# Nanobody substitutions against a Brevibacillus thioredoxin family protein

The target is a thioredoxin family protein from Brevibacillus.

Target sequence: MPDEQEKNTLMVFTNDMCGTCKHVITELDHVKRHYTDLRIIVVSSPIYYEEGLQVPDGVHLIRSDELMNTYLIHSVPTAMLIDREGIILATQSVSSYENIMDMIGLSAEKVS

Starting nanobody, numbered sequentially along the chain: EVQLVESGGGLVQAGGSLRLSCVASGIIIRDALIAWYRQPPGNERDWVATIVNRLIWYADSVKGRFTVSRDNAKNTLYLQMNSLEPEDTATYYCWDFDNKIWGQGTLVTVSS

Structure prediction before any mutation:
Amino acid sequence: MPDEQEKNTLMVFTNDMCGTCKHVITELDHVKRHYTDLRIIVVSSPIYYEEGLQVPDGVHLIRSDELMNTYLIHSVPTAMLIDREGIILATQSVSSYENIMDMIGLSAEKVS
Amino acid sequence: EVQLVESGGGLVQAGGSLRLSCVASGIIIRDALIAWYRQPPGNERDWVATIVNRLIWYADSVKGRFTVSRDNAKNTLYLQMNSLEPEDTATYYCWDFDNKIWGQGTLVTVSS
Repeated sequence: MPDEQEKNTLMVFTNDMCGTCKHVITELDHVKRHYTDLRIIVVSSPIYYEEGLQVPDGVHLIRSDELMNTYLIHSVPTAMLIDREGIILATQSVSSYENIMDMIGLSAEKVS
Repeated sequence: EVQLVESGGGLVQAGGSLRLSCVASGIIIRDALIAWYRQPPGNERDWVATIVNRLIWYADSVKGRFTVSRDNAKNTLYLQMNSLEPEDTATYYCWDFDNKIWGQGTLVTVSS
């Protein structure tokens, strides 16, 4: 087997009119600092576009309503973890850094 | 050094097709998160498509008309553009997420 060095991807579904989404986006910098090999993508609806939306350095911003439909996202913010093969490992509503880290499983790493 | 070089741009009539290439060096295209962006004259860069792992995502405005593919042996990413419209006129760039490197761009002009 080739060396499996491909990174996992965290997707965070948002829209620009969502205050909780803006808060979660600011906390992605903490997630990125902890998981330096994790690719982080914010997917935001173009329908609710606001000029002021910014993502931390090293986070990729995508504007798409179709991705939300494809992944059956009915509320925002929602986080989704995808492995290197494109398999969805987890999907859940999130409101904070702690929710995201629990989803990724950081709490188990802290006990070890 | 990581470098991305786009090519294949040119002048094409509306309804026509064009295939762009992004040749990578210093990274392995198979393992990279690469995005296509375009910058219409006098405007900001707009997201077009992203390939990550086995997933390919498209902006709503190009879905069904544009197709991303890659040739791992040539370390090259392709953007096949069909049913071109004057609104597709732009300089097209590929972008490597992990190294934050842009190519130099290739100009596509679609005449009516």

All structures, and all judgments of whether binding rises, falls or holds, are computed rather than measured.

## The CDRs facing target Arg39 and His60

The first variant is Leu33Ile + Thr50Asp. The binder's Leu33, in CDR1, rests against target Arg39 and Ile41, while Thr50 in CDR2 hydrogen-bonds to target His60. The pair ranks far worse than the starting sequence and yields no reliable complex. A carboxylate near Ile41 may be costly to bury, or isoleucine may fit poorly, but the effects cannot be separated.

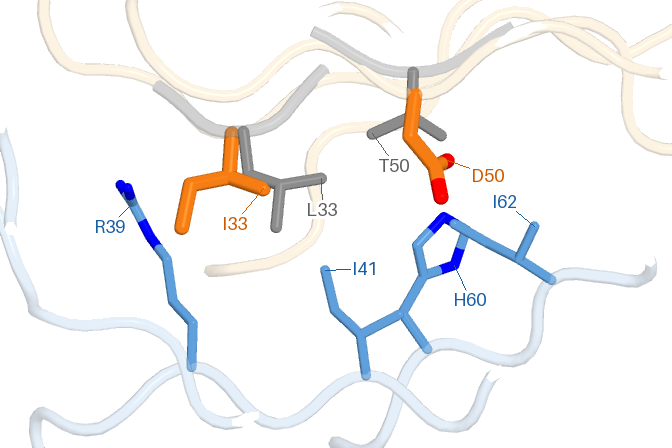
Leu33Ile + Thr50Asp overlaid on the parent's pose near target Arg39, Ile41 and His60, with old side chains gray, new ones orange and target residues blue. Only one of the repeated predictions is pictured each time, with dashes for its possible hydrogen bonds; the discussion ignores those that don't recur across predictions.

Lys100Asn replaces a CDR3 lysine that only grazes target Gly58. It is predicted to boost binding and becomes the parent sequence. Asn100 makes no lasting contact with the target, so the contacts do not explain the gain.

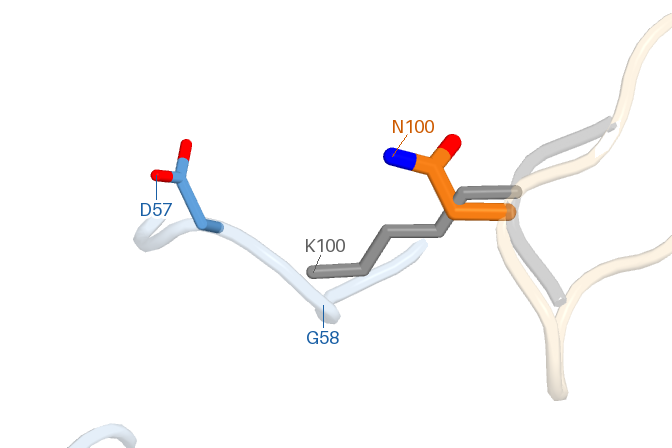
Lys100Asn beside target Asp57 and Gly58.

Asp98Gly removes the CDR3 carboxylate that forms a salt bridge with target Arg39. The variant is far less likely to bind, by the model, and has no dependable pose. Glycine cannot pair with arginine and also loosens the backbone, so the bridge probably helps hold CDR3 against the target.

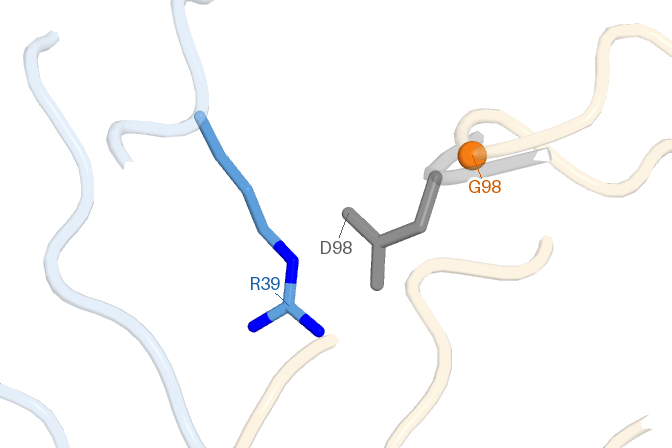
Asp98Gly beside target Arg39.

Ala32Ser adds a hydroxyl to a CDR1 residue in faint contact with target Arg39. The substitution is predicted to be neutral and is not kept. Serine brushes Arg39 just as lightly, and its hydroxyl apparently finds nothing useful there.

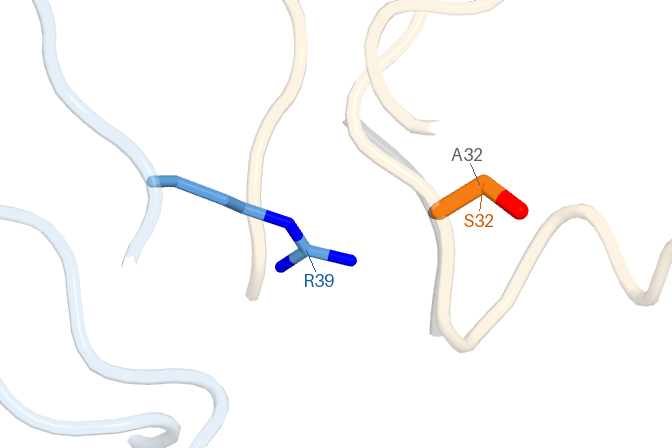
Ala32Ser near target Arg39.

Trp95Tyr + Phe97Thr shrinks two aromatic residues of CDR3. Trp95 lies against target His60, and Phe97 spans target Arg39, Gly58, Val59 and His60. This variant ranks worse than the parent sequence. Tyr95 loses steady contact, and Thr97 reaches only His60, to which it hydrogen-bonds. The binder's Leu33 and Thr50 also close against His60, and its Asn53 bonds to the backbone of target Lys7, but these gains seem not to replace the lost aromatic surface.

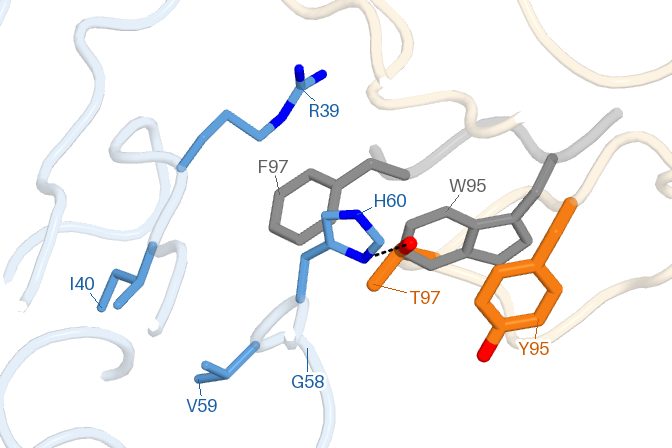
Trp95Tyr + Phe97Thr near target Arg39, Gly58, Val59 and His60.

Thr50Met + Leu55Phe enlarges two CDR2 residues: the threonine bonded to target His60 and a leucine touching target Ile82 and Gly86. The pair is predicted to diminish binding sharply. Met50 trades the hydrogen bond for contact with target Ile41, while Phe55 keeps leucine's partners. Elsewhere, the binder's Tyr37, Trp57 and Phe97 lose packing against target His60, Ile41 and Gly58, respectively. One of the larger side chains may be propping the surfaces apart.

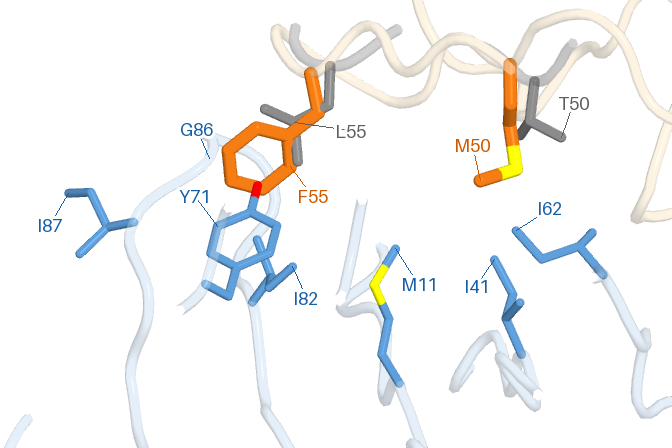
Thr50Met + Leu55Phe near target Ile41, Ile62, Ile82 and Gly86.

Asp31Gln + Thr50Tyr again changes the threonine bonded to target His60, along with a CDR1 aspartate whose backbone hydrogen-bonds to target Arg39. The variant ranks about level with the parent sequence, which stays. Gln31 only skims target Glu4, Glu6 and Arg39, while Tyr50 lies on target Ile41 and Ile62. The binder's Tyr37 loses His60 and its Leu33 loses Ile41, but Phe97 gains Ile41 and Trp47 bonds to the backbone of target Arg63. The new contacts may offset the lost ones, and neither a small residue nor a bond to His60 seems obligatory at position 50.

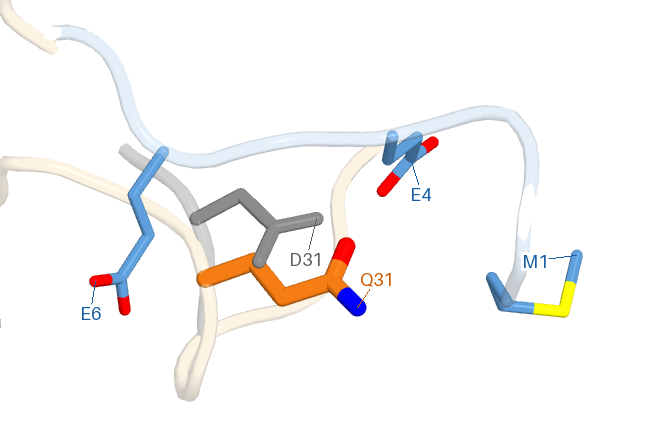
Asp31Gln, from Asp31Gln + Thr50Tyr, near target Met1, Glu4 and Glu6.

Tyr58Gln + Phe97His alters a CDR2 tyrosine at the fringe of target Ser64 and the phenylalanine covering target Arg39 and Gly58 through His60. This combination is predicted to bind worse. Gln58 has no stable partner. His97 retains Gly58 and His60 and bonds to the Gly58 backbone, but gives up Arg39 and Val59, while the binder's Tyr37 loses its bond to His60. As with threonine, a polar group may be a poor exchange for the phenyl ring, though neither is tested alone.

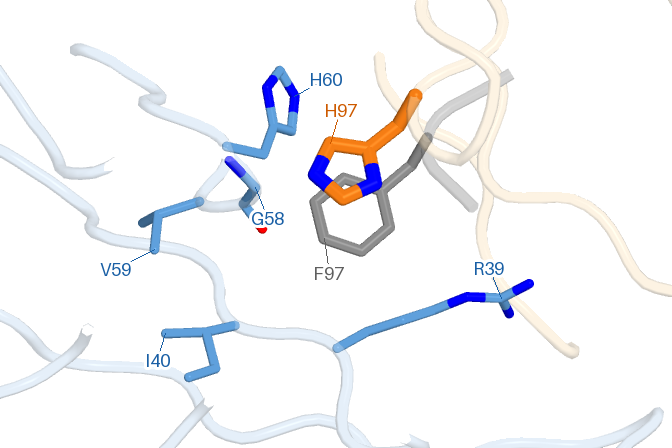
Phe97His, from Tyr58Gln + Phe97His, near target Arg39, Gly58, Val59 and His60.

## CDR2 and its neighbors along the target's strands and Arg84 loop

Asn53Ile makes a CDR2 residue that leans on target Arg84 hydrophobic. Predicted binding is essentially unchanged, and the parent sequence stands. Ile53 touches both Arg84 and Glu85 of this target loop, while the binder's Leu33 loses Ile41. The position does not appear to need an amide, perhaps because the long target side chains offer carbon to rest on.

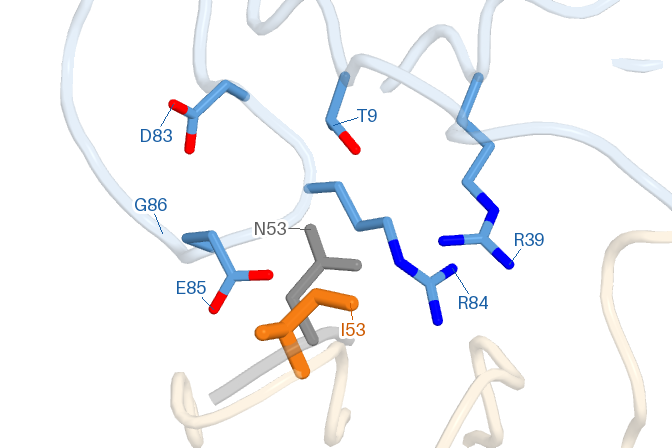
Asn53Ile near target Arg84 and Glu85.

Trp57Val cuts back a CDR2 tryptophan that contacts target Met11, Ile41 and Leu67 and hydrogen-bonds to target Tyr71. The substitution is predicted to be neutral and is set aside. Val57 meets target Ile62 and Leu67, and the binder's Leu55 loses Ile82 and Gly86. The binder's Asp60 also moves away from the like charge of target Glu66, which may compensate. Despite its many contacts, the indole seems dispensable on this hydrophobic patch between strands and helix.

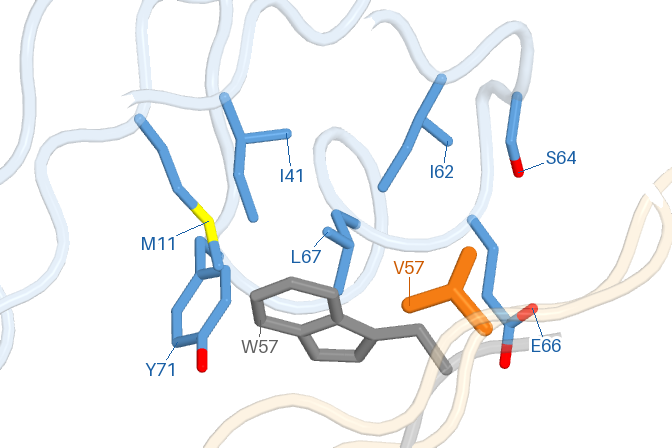
Trp57Val near target Met11, Ile41, Ile62, Leu67 and Tyr71.

Ala35Asn + Asp98Tyr changes a CDR1 alanine just within reach of target His60 and the aspartate paired with target Arg39. The variant ranks far below the parent sequence, with no trustworthy placement. Given the glycine result, losing the salt bridge could account for this, leaving the effect of Asn35 unknown.

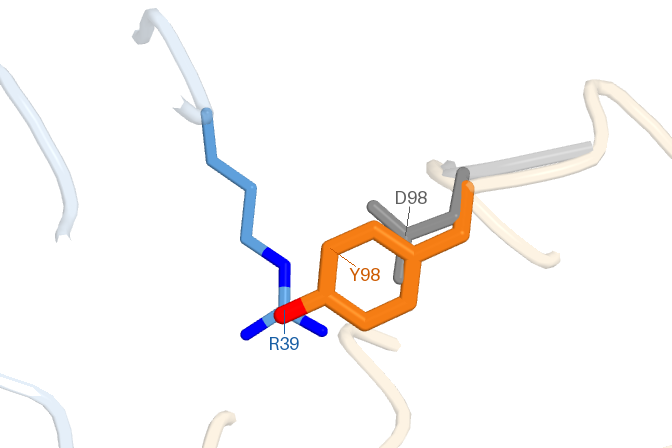
Asp98Tyr, from Ala35Asn + Asp98Tyr, overlaid on the parent's pose beside target Arg39.

Leu33Phe + Asn53Leu replaces the leucine against target Arg39 and Ile41 and the asparagine against target Arg84. Together they are predicted to be deleterious. Phe33 keeps both partners and adds target His60, Leu53 still touches Arg84, and the binder's Asp60 gains a bond to the backbone of target Glu66. These contacts do not explain the decline. Since isoleucine is tolerated at 53, crowding by the rigid ring at 33 is a tentative suspect.

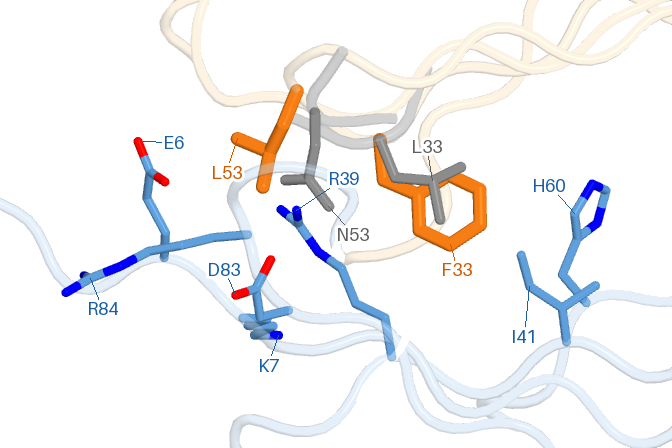
Leu33Phe + Asn53Leu near target Arg39, Ile41, His60 and Arg84.

Asp31Thr removes the charge from the CDR1 residue whose backbone bonds to target Arg39. The model finds it about as likely to bind as the parent sequence, which is retained. Thr31 preserves the bond, as is reasonable for an interaction made by the main chain.

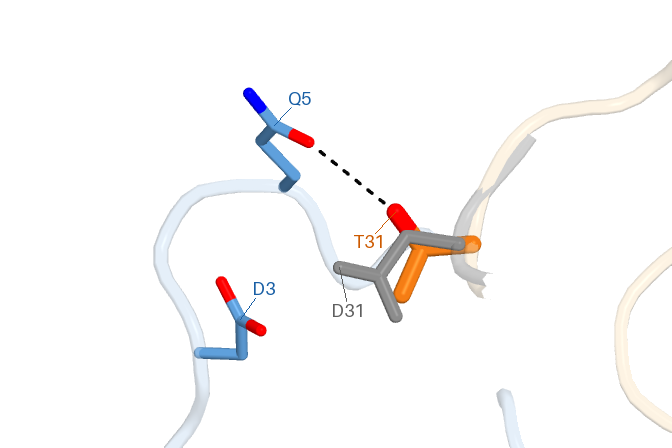
Asp31Thr near target Asp3 and Gln5.

Asn53Arg + Trp57Arg puts positive charges where CDR2 meets target Arg84 and the patch around target Met11, Ile41, Leu67 and Tyr71. The pair is predicted to bind much worse, and no convincing complex emerges. Arg53 would face another arginine, and Arg57 would bring a charge onto hydrophobic surface. Either could be responsible.

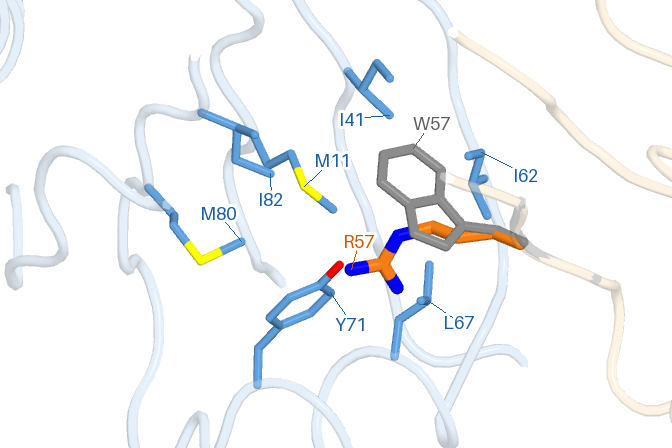
Trp57Arg, from Asn53Arg + Trp57Arg, overlaid on the parent's pose near target Met11, Ile41, Leu67 and Tyr71.

## The CDRs around target Arg39, Glu85 and Met11

Thr50Ala + Asp98Ser shortens the binder residues bonded to target His60 and Arg39. It ranks far worse, and the model cannot settle on a pose. Serine is polar but uncharged, so it probably cannot stand in for the carboxylate. The cost of Ala50 is not isolated.

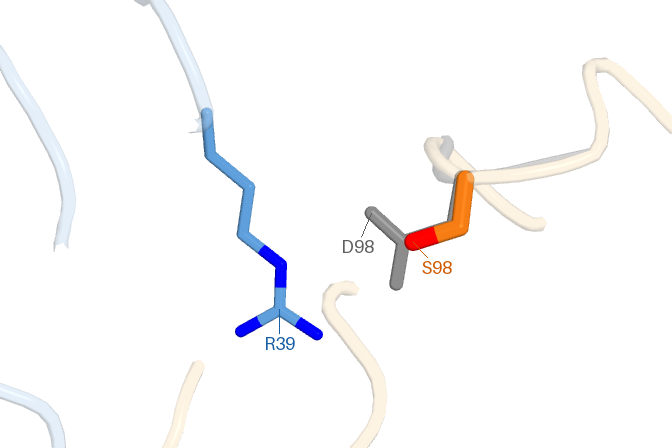
Asp98Ser, from Thr50Ala + Asp98Ser, overlaid on the parent's pose beside target Arg39.

Phe97Met + Asp98Tyr changes adjacent CDR3 residues, the ring over target Gly58 through His60 and the salt-bridge partner of target Arg39. A large drop in binding is predicted, again without a reliable structure. Every replacement of Asp98 so far has fared this way, so little can be inferred about methionine at 97.

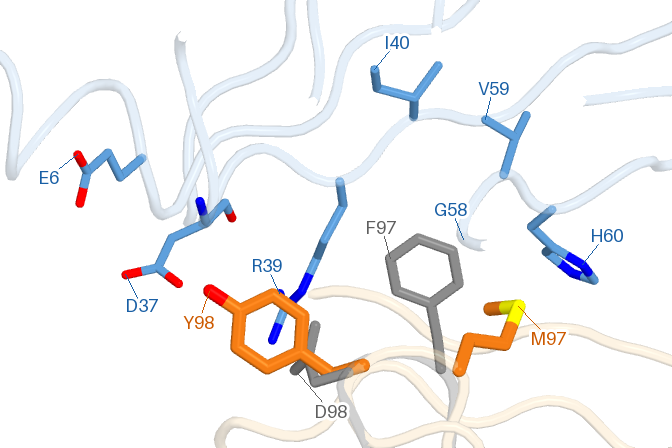
Phe97Met + Asp98Tyr overlaid on the parent's pose near target Arg39, Gly58, Val59 and His60.

Leu33Met + Arg54Gln alters the leucine on target Arg39 and Ile41 and a CDR2 arginine that forms a salt bridge with target Glu85. The pair is predicted to be neutral and is not carried forward. Met33 adds target His60, as phenylalanine does, but its flexible chain may fit more easily. Gln54 stays against Glu85 without the charge, suggesting that this bridge matters much less than the one to Arg39.

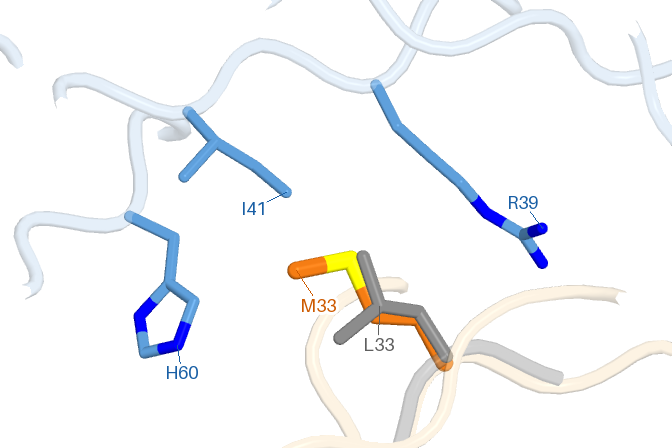
Leu33Met, from Leu33Met + Arg54Gln, near target Arg39, Ile41 and His60.

Ala35Ser + Asp98His revisits the alanine at the edge of target His60 and the aspartate bridging to target Arg39. This variant is far less likely to bind, by the model, which leaves its placement uncertain. Histidine offers arginine no negative charge, the likely problem whatever Ser35 contributes.

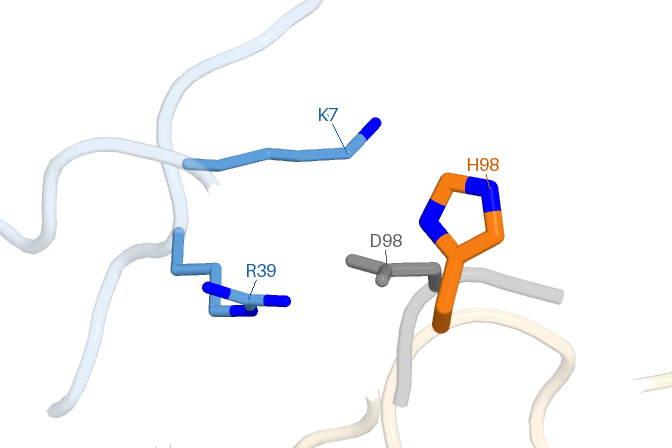
Asp98His, from Ala35Ser + Asp98His, near target Lys7 and Arg39.

Arg30Gly + Trp57Leu changes a CDR1 arginine with no persistent target contact and the tryptophan that touches target Met11, Ile41 and Leu67 and bonds to Tyr71. The pair is predicted to boost binding greatly and becomes the parent sequence. Gly30 lightly touches target Glu6, and Leu57 rests on Met11 alone. The binder's Leu33 and Thr50 now press against target His60, and its Asn53 bonds to the backbone of target Lys7. Lost are the binder's Tyr37 bond to His60, its Leu55 contact with Gly86 and its Lys63 salt bridge to Glu66.

Leucine may let the binder settle differently, or glycine may free CDR1. Neither can take sole credit: valine at 57 is merely neutral, and the same new contacts appear in the poorer Trp95Tyr + Phe97Thr variant.

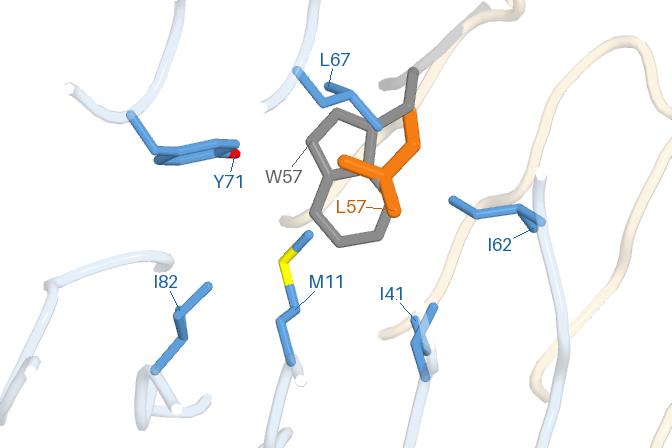
Trp57Leu, from Arg30Gly + Trp57Leu, near target Met11, Ile41, Leu67 and Tyr71.

## The interface as a whole

The best design carries Arg30Gly + Trp57Leu + Lys100Asn. It ranks far better than the starting nanobody, and its predicted interface is confident.

Final sequence: EVQLVESGGGLVQAGGSLRLSCVASGIIIGDALIAWYRQPPGNERDWVATIVNRLILYADSVKGRFTVSRDNAKNTLYLQMNSLEPEDTATYYCWDFDNNIWGQGTLVTVSS

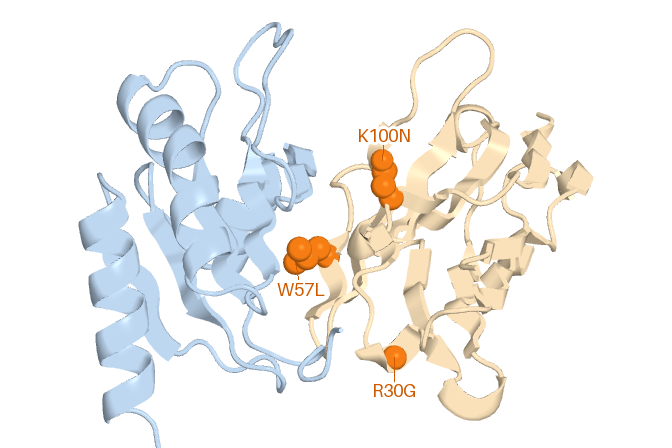
The final complex, with the target pale blue, the binder pale orange and the side chains that differ from the start as orange spheres.

The predictions most clearly favor Asp98 on the binder, paired with target Arg39. Every variant that replaces it ranks far worse, including glycine alone. They also favor keeping the aromatic Trp95 and Phe97 over target His60, although the evidence comes from paired substitutions. Leucine or methionine suits binder position 33 against Arg39 and His60. Thr50 bonds to His60 in the best design, and tyrosine is its only replacement found in a variant that holds level.

Toward target Met11 and Ile82, the predictions favor medium-sized hydrophobic side chains, Leu57 and Leu55, with the former accompanied by Gly30. Asn100 is preferred to lysine for reasons the contacts do not reveal. Binder positions 31, 32, 53 and 54 accept some uncharged alternatives without predicted gain. The changes to avoid are removing the charge at 98, putting smaller polar residues at 97, and introducing arginine at 53 and 57 together. Added bulk at 33 or 55 and aspartate at 50 also warrant caution, since the variants with Phe33, Phe55 or Asp50 all rank worse.